Shaping an antibody interface against an HPP family protein

How can an antibody cover exposed aromatic rings while also satisfying nearby backbone groups and a patch of mixed charges? That is the problem posed by this site on an HPP family protein from Alcanivoracaceae. All structures here are computed, and every binding outcome is a prediction drawn from them, not a measurement.

The target sequence is: MKRIPAISALMTPFPWHLEASGTVAQARTLMMRQGIHHLPVTDSEHQVIGLVTLAALPDTPDALVDWVETVPCVDAHMRADQVLEMMAESHQSVVVIVHHDRLAGIFTWTDVCERFADHLREPFLPPDGDDAA

The starting antibody Fv is: VH: EVKLVESEGGLVQPGSSMKFSCTASGFTFSLAIEAWVRQVPGKGLEWVANINVELDVIDYLDSLKSRFIISRDNAKNILYLQMSSLKSEDTATYYCARTEEPPALKYWGQGTTLTVSS VL: DIVMTQSQKFMSTSVGDRVSVTCKASQNVNNNLAWYQQKPGQSPKALIYSADIRYSGVPDRFTGSGSGTDFTLTINNVQSEDLAYFCQQFKRYKFTFGGGTKLEIK

The predicted pose of the binder on its target:
Amino acid sequence: MKRIPAISALMTPFPWHLEASGTVAQARTLMMRQGIHHLPVTDSEHQVIGLVTLAALPDTPDALVDWVETVPCVDAHMRADQVLEMMAESHQSVVVIVHHDRLAGIFTWTDVCERFADHLREPFLPPDGDDAA
Amino acid sequence: EVKLVESEGGLVQPGSSMKFSCTASGFTFSLAIEAWVRQVPGKGLEWVANINVELDVIDYLDSLKSRFIISRDNAKNILYLQMSSLKSEDTATYYCARTEEPPALKYWGQGTTLTVSS
Amino acid sequence: DIVMTQSQKFMSTSVGDRVSVTCKASQNVNNNLAWYQQKPGQSPKALIYSADIRYSGVPDRFTGSGSGTDFTLTINNVQSEDLAYFCQQFKRYKFTFGGGTKLEIK
């Protein structure tokens, strides 16, 4: 019997992030350099304050905290199928994953697409029955 | 001071079991990936297994998953590798290693040697 | 699984030279690539993460570049102690190392 994994098994762990004390310019530079579109924002204790999205950030010297948006946060142990259903129903392309309210990961539409592409590449598998992962 | 210390290595016969431990100290942030990486003398590095600390998300090199078990005592900060049905090709130096963000293995132990020989 | 290939196993060079160590991934790994140096009898030392970011304390003579599938570690002013270099990717909780490139200093 296949077990439905927790979202922590599918997420991008240890995502790029910035503390709220940073600036919009720092966030934009980081996201452009790393080729990412969503950046979690944390306090000094690694607790998630929200998210910024590159397309929504102007080129400005403003403080990052002034541009943070609320983002869905889910616990790392939440079942992955429940997270996918939530994203589909809420039209969310990104969720932030937390453990004890601290940033643990990110799960994006890009992650979904990459995981599904890998699934489509899987070779034919025999009927489920032994030590296969 | 940030430190990883592996347990003592050993010489064992084929078919035997062995367990390594790695004690982590001096880390101020507990969310990390800890890994076992091995190296045959004169050869390259081979990832064996890893665990996401606190979350217990585990993965293995596919060829080893039936014989090797990674685990962690999060209260004591000790990483384990239980190896069973050992073969001569498992002879290597085994390193424990730990990430600093993003997931690259910033911290390494000094390594511990396993020899599997008749 | 993703395979990391360092096509040159050995490279001859001299102290003070500039060399480029290459690494090719079998699939797109974005910027999730690290470079390590290993000296004889020592544990690997991390030099570069995220393809092009040096760890604190790593000399600026080491420069990482590339993304996707093709990556390069450029070593300026080769030192007599420079020996072996490994690339490594991480994706979906799997680490994969290249076979390594050893510098032979003449």

Antibody residues are marked HC for heavy chain or LC for light chain, and numbering is sequential along each chain. Initially, the HC loops meet mostly nonpolar surface, including target F14 and W16, while the third LC loop reaches target S8, P13, E114 and D118. Each trial is made on, and compared with, the best design so far.

Owing to LC Y93R, the complex is predicted to weaken. The tyrosine, in the third LC loop, hydrogen-bonds to the backbone of target S8 and rests against target A9 and P13. Arginine keeps only the alanine contact, and neighboring LC R92 loses its packing against target R115.

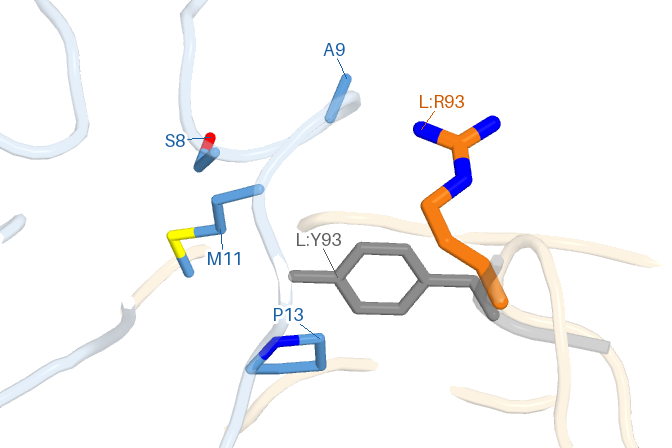
LC Y93R is shown with target S8, A9, M11 and P13, with the old side chain gray, the new one orange and target residues blue. In every panel, a dashed line is a polar contact in that particular model; only those that persist from model to model count as bonds in the text.

Consider HC S30E, which is expected to leave binding alone. Neither side chain at this position in the first HC loop steadily engages the target, so the added charge seems to have no partner. Elsewhere, contact with target F14 passes from HC P103 to HC P102. The substitution is not kept.

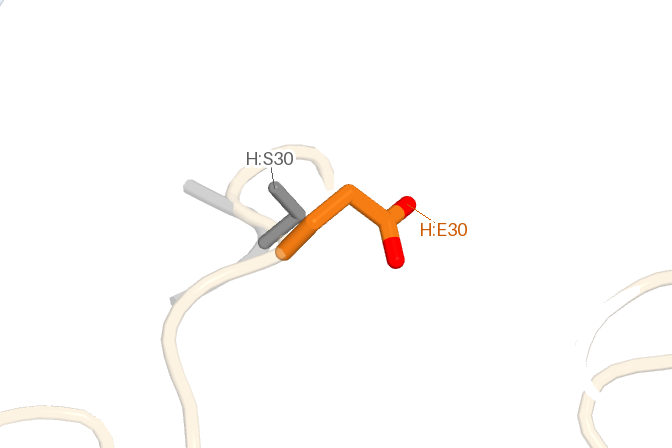
HC S30E is shown with no target residue near enough to draw.

Versus the best design so far, the LC Q27K variant is predicted to bind about equally well. The glutamine, in the first LC loop, has no lasting contact. Lysine brings a positive charge near target R121, but any repulsion appears minor. Glutamine stays.

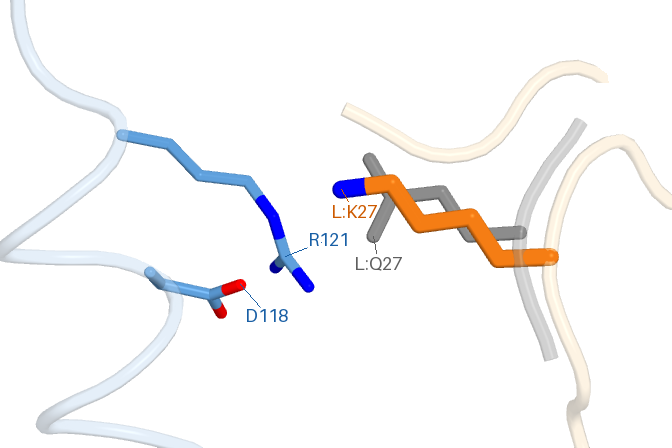
LC Q27K is shown with target D118 and R121.

When it comes to LC N30L, modeled binding stays about where it was. Neither asparagine nor leucine holds a contact from this part of the first LC loop. Extra hydrophobic surface presumably offers little with nothing to cover, and the substitution is set aside.

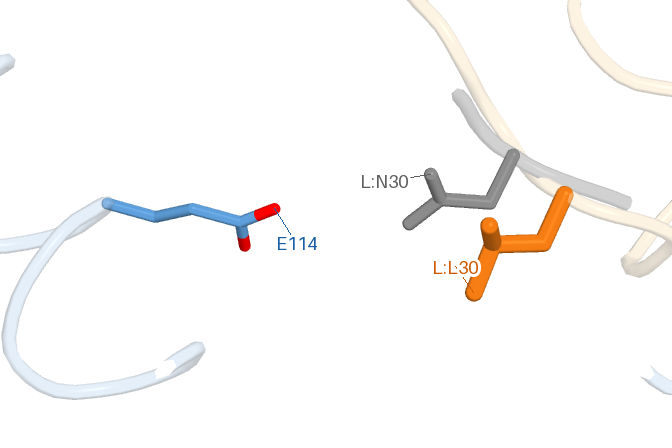
LC N30L is shown with target E114.

The predicted outcome for LC R92Q is a loss. Arginine forms salt bridges with target E114 and D118 while lying against the like-charged target R115. Neutral glutamine preserves that packing but gives up the bridges, suggesting that attraction to the acids outweighs the nearby repulsion.

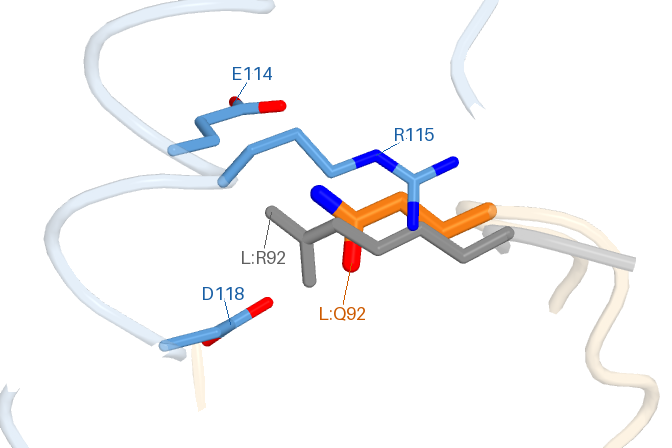
LC R92Q is shown with target E114, R115 and D118.

With LC Y93Q, the modeled complex holds about as well as before. Glutamine hydrogen-bonds to the backbone of target S8, A9 and M11 and still lies against target P13. An aromatic ring thus seems dispensable if another side chain can engage the backbone. With no clear gain, tyrosine stays.

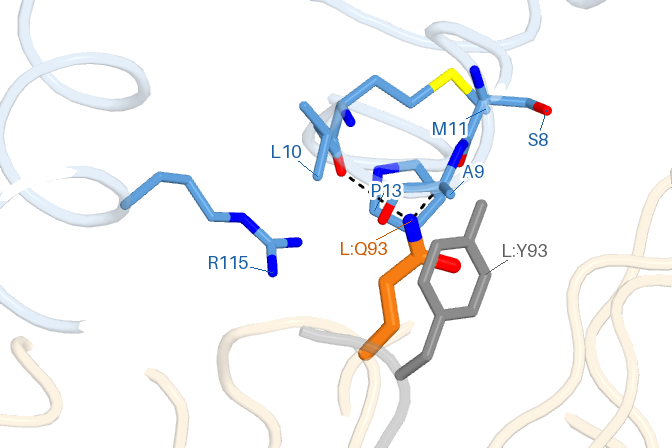
LC Y93Q is shown with target S8, A9, L10, M11, P13 and R115.

Consider LC Y93V, which is expected to worsen binding. Valine's short, nonpolar side chain cannot make the backbone hydrogen bond and only grazes target P13. Other contacts go too: HC L55 with target A76, LC S50 with target W16, and LC F90 with target P13.

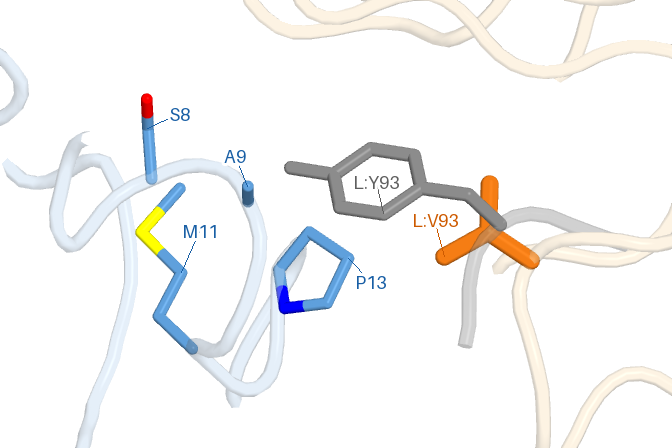
LC Y93V is shown with target S8, A9, M11 and P13.

Against the best design so far, the LC Y93P variant is predicted to be the weaker binder. Proline has no hydrogen-bond donor and keeps none of tyrosine's contacts. LC F90 also loses target P13, perhaps because proline's constrained backbone alters the loop.

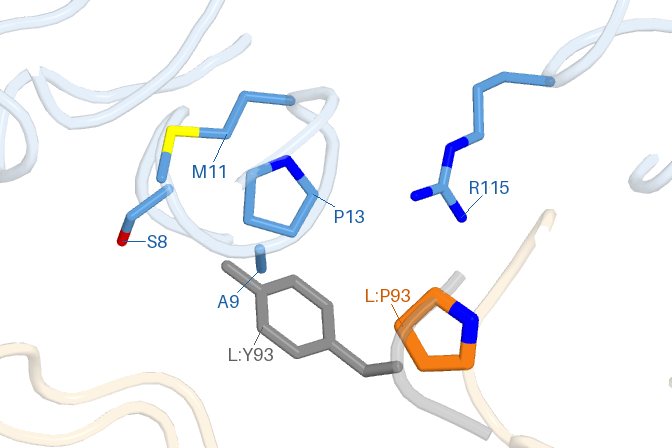
LC Y93P is shown with target S8, A9, M11, P13 and R115.

As for HC I33W, computed binding gets far worse. Isoleucine, in the first HC loop, sits against target F14. Tryptophan keeps that contact and adds target P13, while LC R92 gains packing against target D118 and LC Y93 bonds to the backbone of target M11. These gains do not explain the result, though the bulky ring may strain the fit.

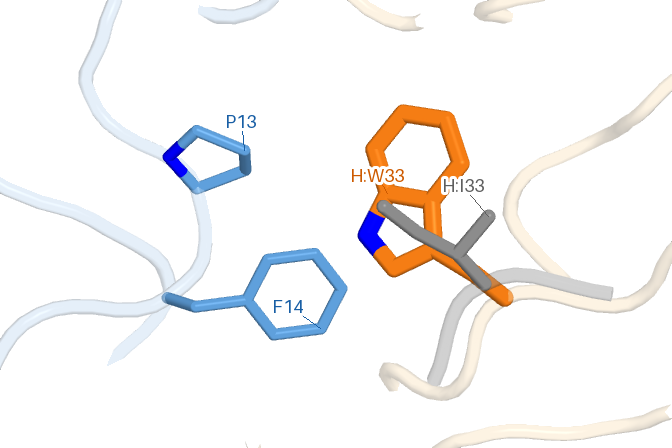
HC I33W is shown with target P13 and F14.

For LC Y93M, the predicted result is a loss. Methionine is flexible and hydrophobic, but it merely brushes target P13 and does not replace the hydrogen bond to target S8. Next door, LC R92 loses its salt bridge with target E114.

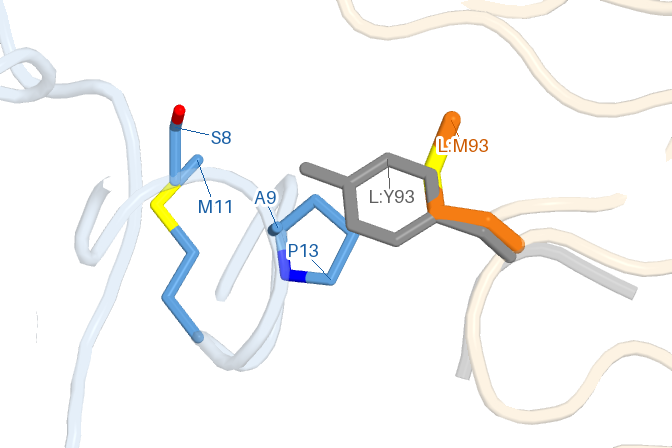
LC Y93M is shown with target S8, A9, M11 and P13.

Owing to HC L55T, the modeled complex weakens greatly. Leucine reaches from the second HC loop to target A76 and H99. The shorter, more polar threonine settles against target S8 instead, which apparently does little to make up for leaving that patch.

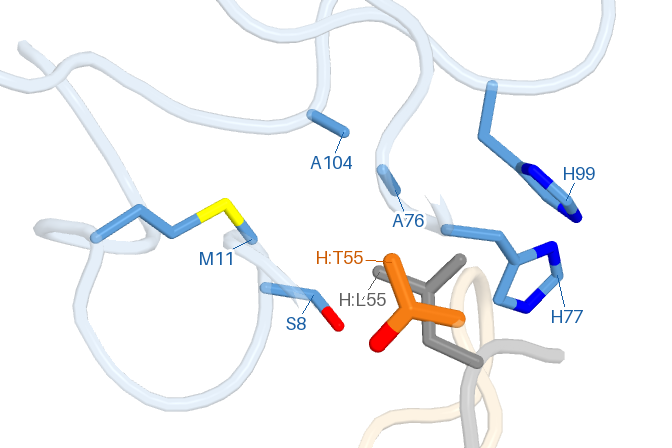
HC L55T is shown with target S8, M11, A76, H77, H99 and A104.

Take LC Y93K, which is expected to reduce binding. Lysine only skims target A9, and LC R92 loses its packing against target R115. Like arginine, lysine can donate hydrogen bonds yet makes none to the backbone here, so placement of the donor probably matters.

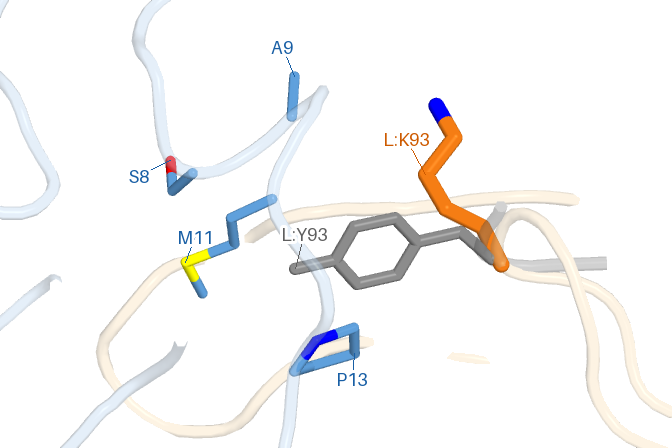
LC Y93K is shown with target S8, A9, M11 and P13.

Compared with the best design so far, the LC K91R variant is predicted to be about as good a binder. Both residues form a salt bridge from the third LC loop to target E114, suggesting that charge matters more than shape. The starting design remains in place.

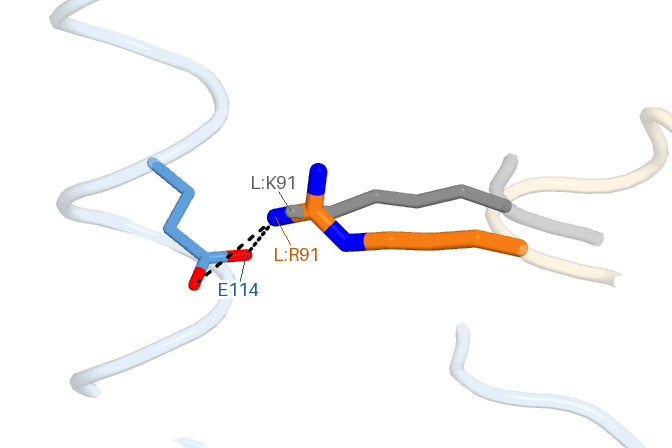
LC K91R is shown with target E114.

When it comes to HC N52L, predicted binding gets better. Asparagine, in the second HC loop, makes only glancing contact with target M11, P13 and F14. Leucine nestles against target F14, plausibly a better match for these nonpolar surroundings. HC P102 also replaces HC P103 against that ring. The substitution is carried forward.

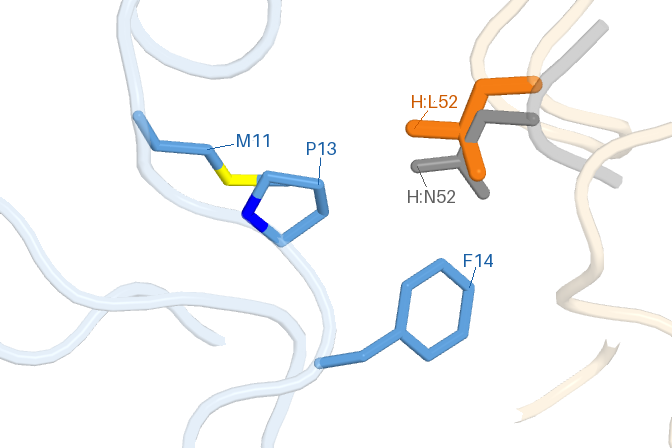
HC N52L is shown with target M11, P13 and F14.

The computed outcome for LC R92G, relative to this updated design, is a loss. Glycine surrenders the salt bridges to target E114 and D118 and scarcely reaches target R115. LC K91 loses its bridge to target E114 as well, so the loop's grip on the acidic patch appears to slip.

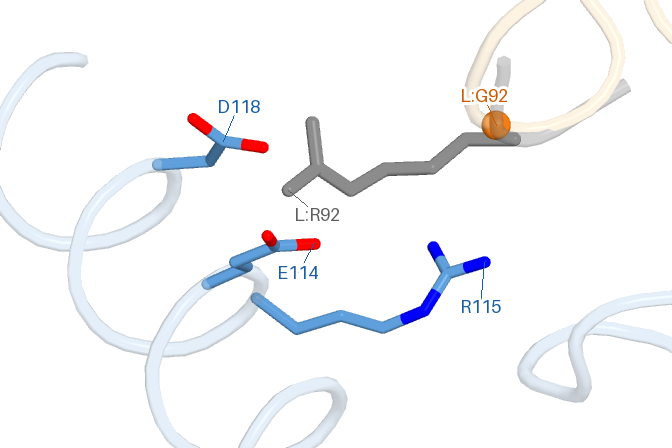
LC R92G is shown with target E114, R115 and D118.

With HC L55A, the complex is predicted to weaken. Leucine now covers target A76, H77 and H99, whereas alanine only brushes target S8 and H77. As with threonine, insufficient reach is a likely cause. HC L31 and HC P102 also leave target F14 as HC P103 returns to it, and LC K91 loses its bridge to target E114.

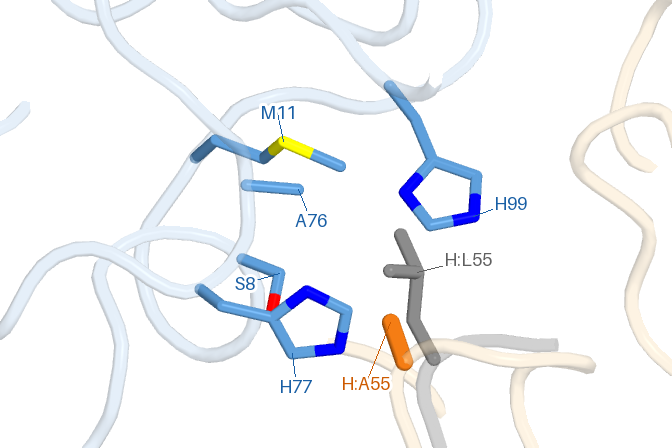
HC L55A is shown with target S8, M11, A76, H77 and H99.

Consider HC P102H, which is expected to improve binding. In the third HC loop, proline contacts target F14, whereas histidine lays its aromatic side chain against target W16. HC T99 and HC P103 take up target F14 as HC L31 and HC L52 release it, and HC E54 gains contact with target H99. The benefit may come from the histidine itself or from this wider rearrangement. The substitution is kept.

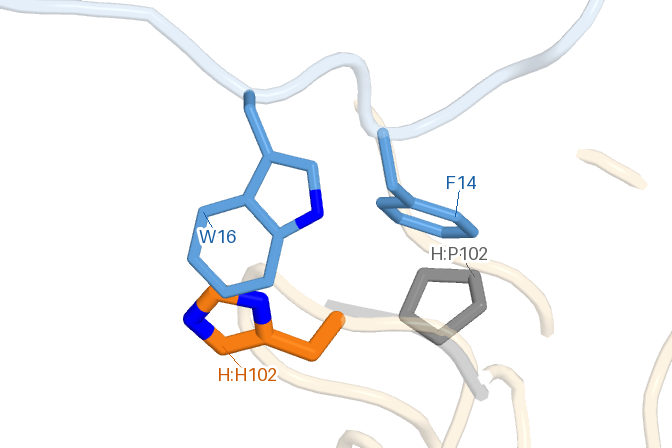
HC P102H is shown with target F14 and W16.

The best design overall combines HC N52L and HC P102H. It has a confidently modeled interface and is predicted to bind far better than the start.

Its sequence is: VH: EVKLVESEGGLVQPGSSMKFSCTASGFTFSLAIEAWVRQVPGKGLEWVANILVELDVIDYLDSLKSRFIISRDNAKNILYLQMSSLKSEDTATYYCARTEEHPALKYWGQGTTLTVSS VL: DIVMTQSQKFMSTSVGDRVSVTCKASQNVNNNLAWYQQKPGQSPKALIYSADIRYSGVPDRFTGSGSGTDFTLTINNVQSEDLAYFCQQFKRYKFTFGGGTKLEIK

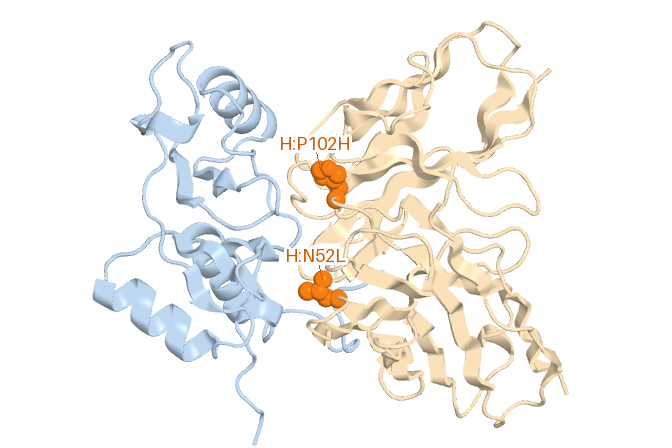
The final complex is shown with the target pale blue, the antibody pale orange and the substituted side chains as orange spheres.

The predictions favor a binder that covers target F14 and W16 with well-fitted side chains: isoleucine rather than tryptophan at HC 33, histidine at HC 102 and leucine at HC 52, although that leucine's direct contact does not persist in the final model. HC 55 needs the nonpolar reach of leucine toward target A76 and H99, which threonine and alanine lack.

On the LC side, they favor lysine or arginine at LC 91 facing target E114, and arginine at LC 92, which in the final model bridges to target D118 and hydrogen-bonds to the backbone of target E114. LC 93 calls for a side chain that bonds to the target backbone around S8, as tyrosine and glutamine do. The changes to avoid are neutralizing LC 92 and placing nonpolar or positive residues at LC 93, while substitutions at the rim that find no partner offer no predicted gain.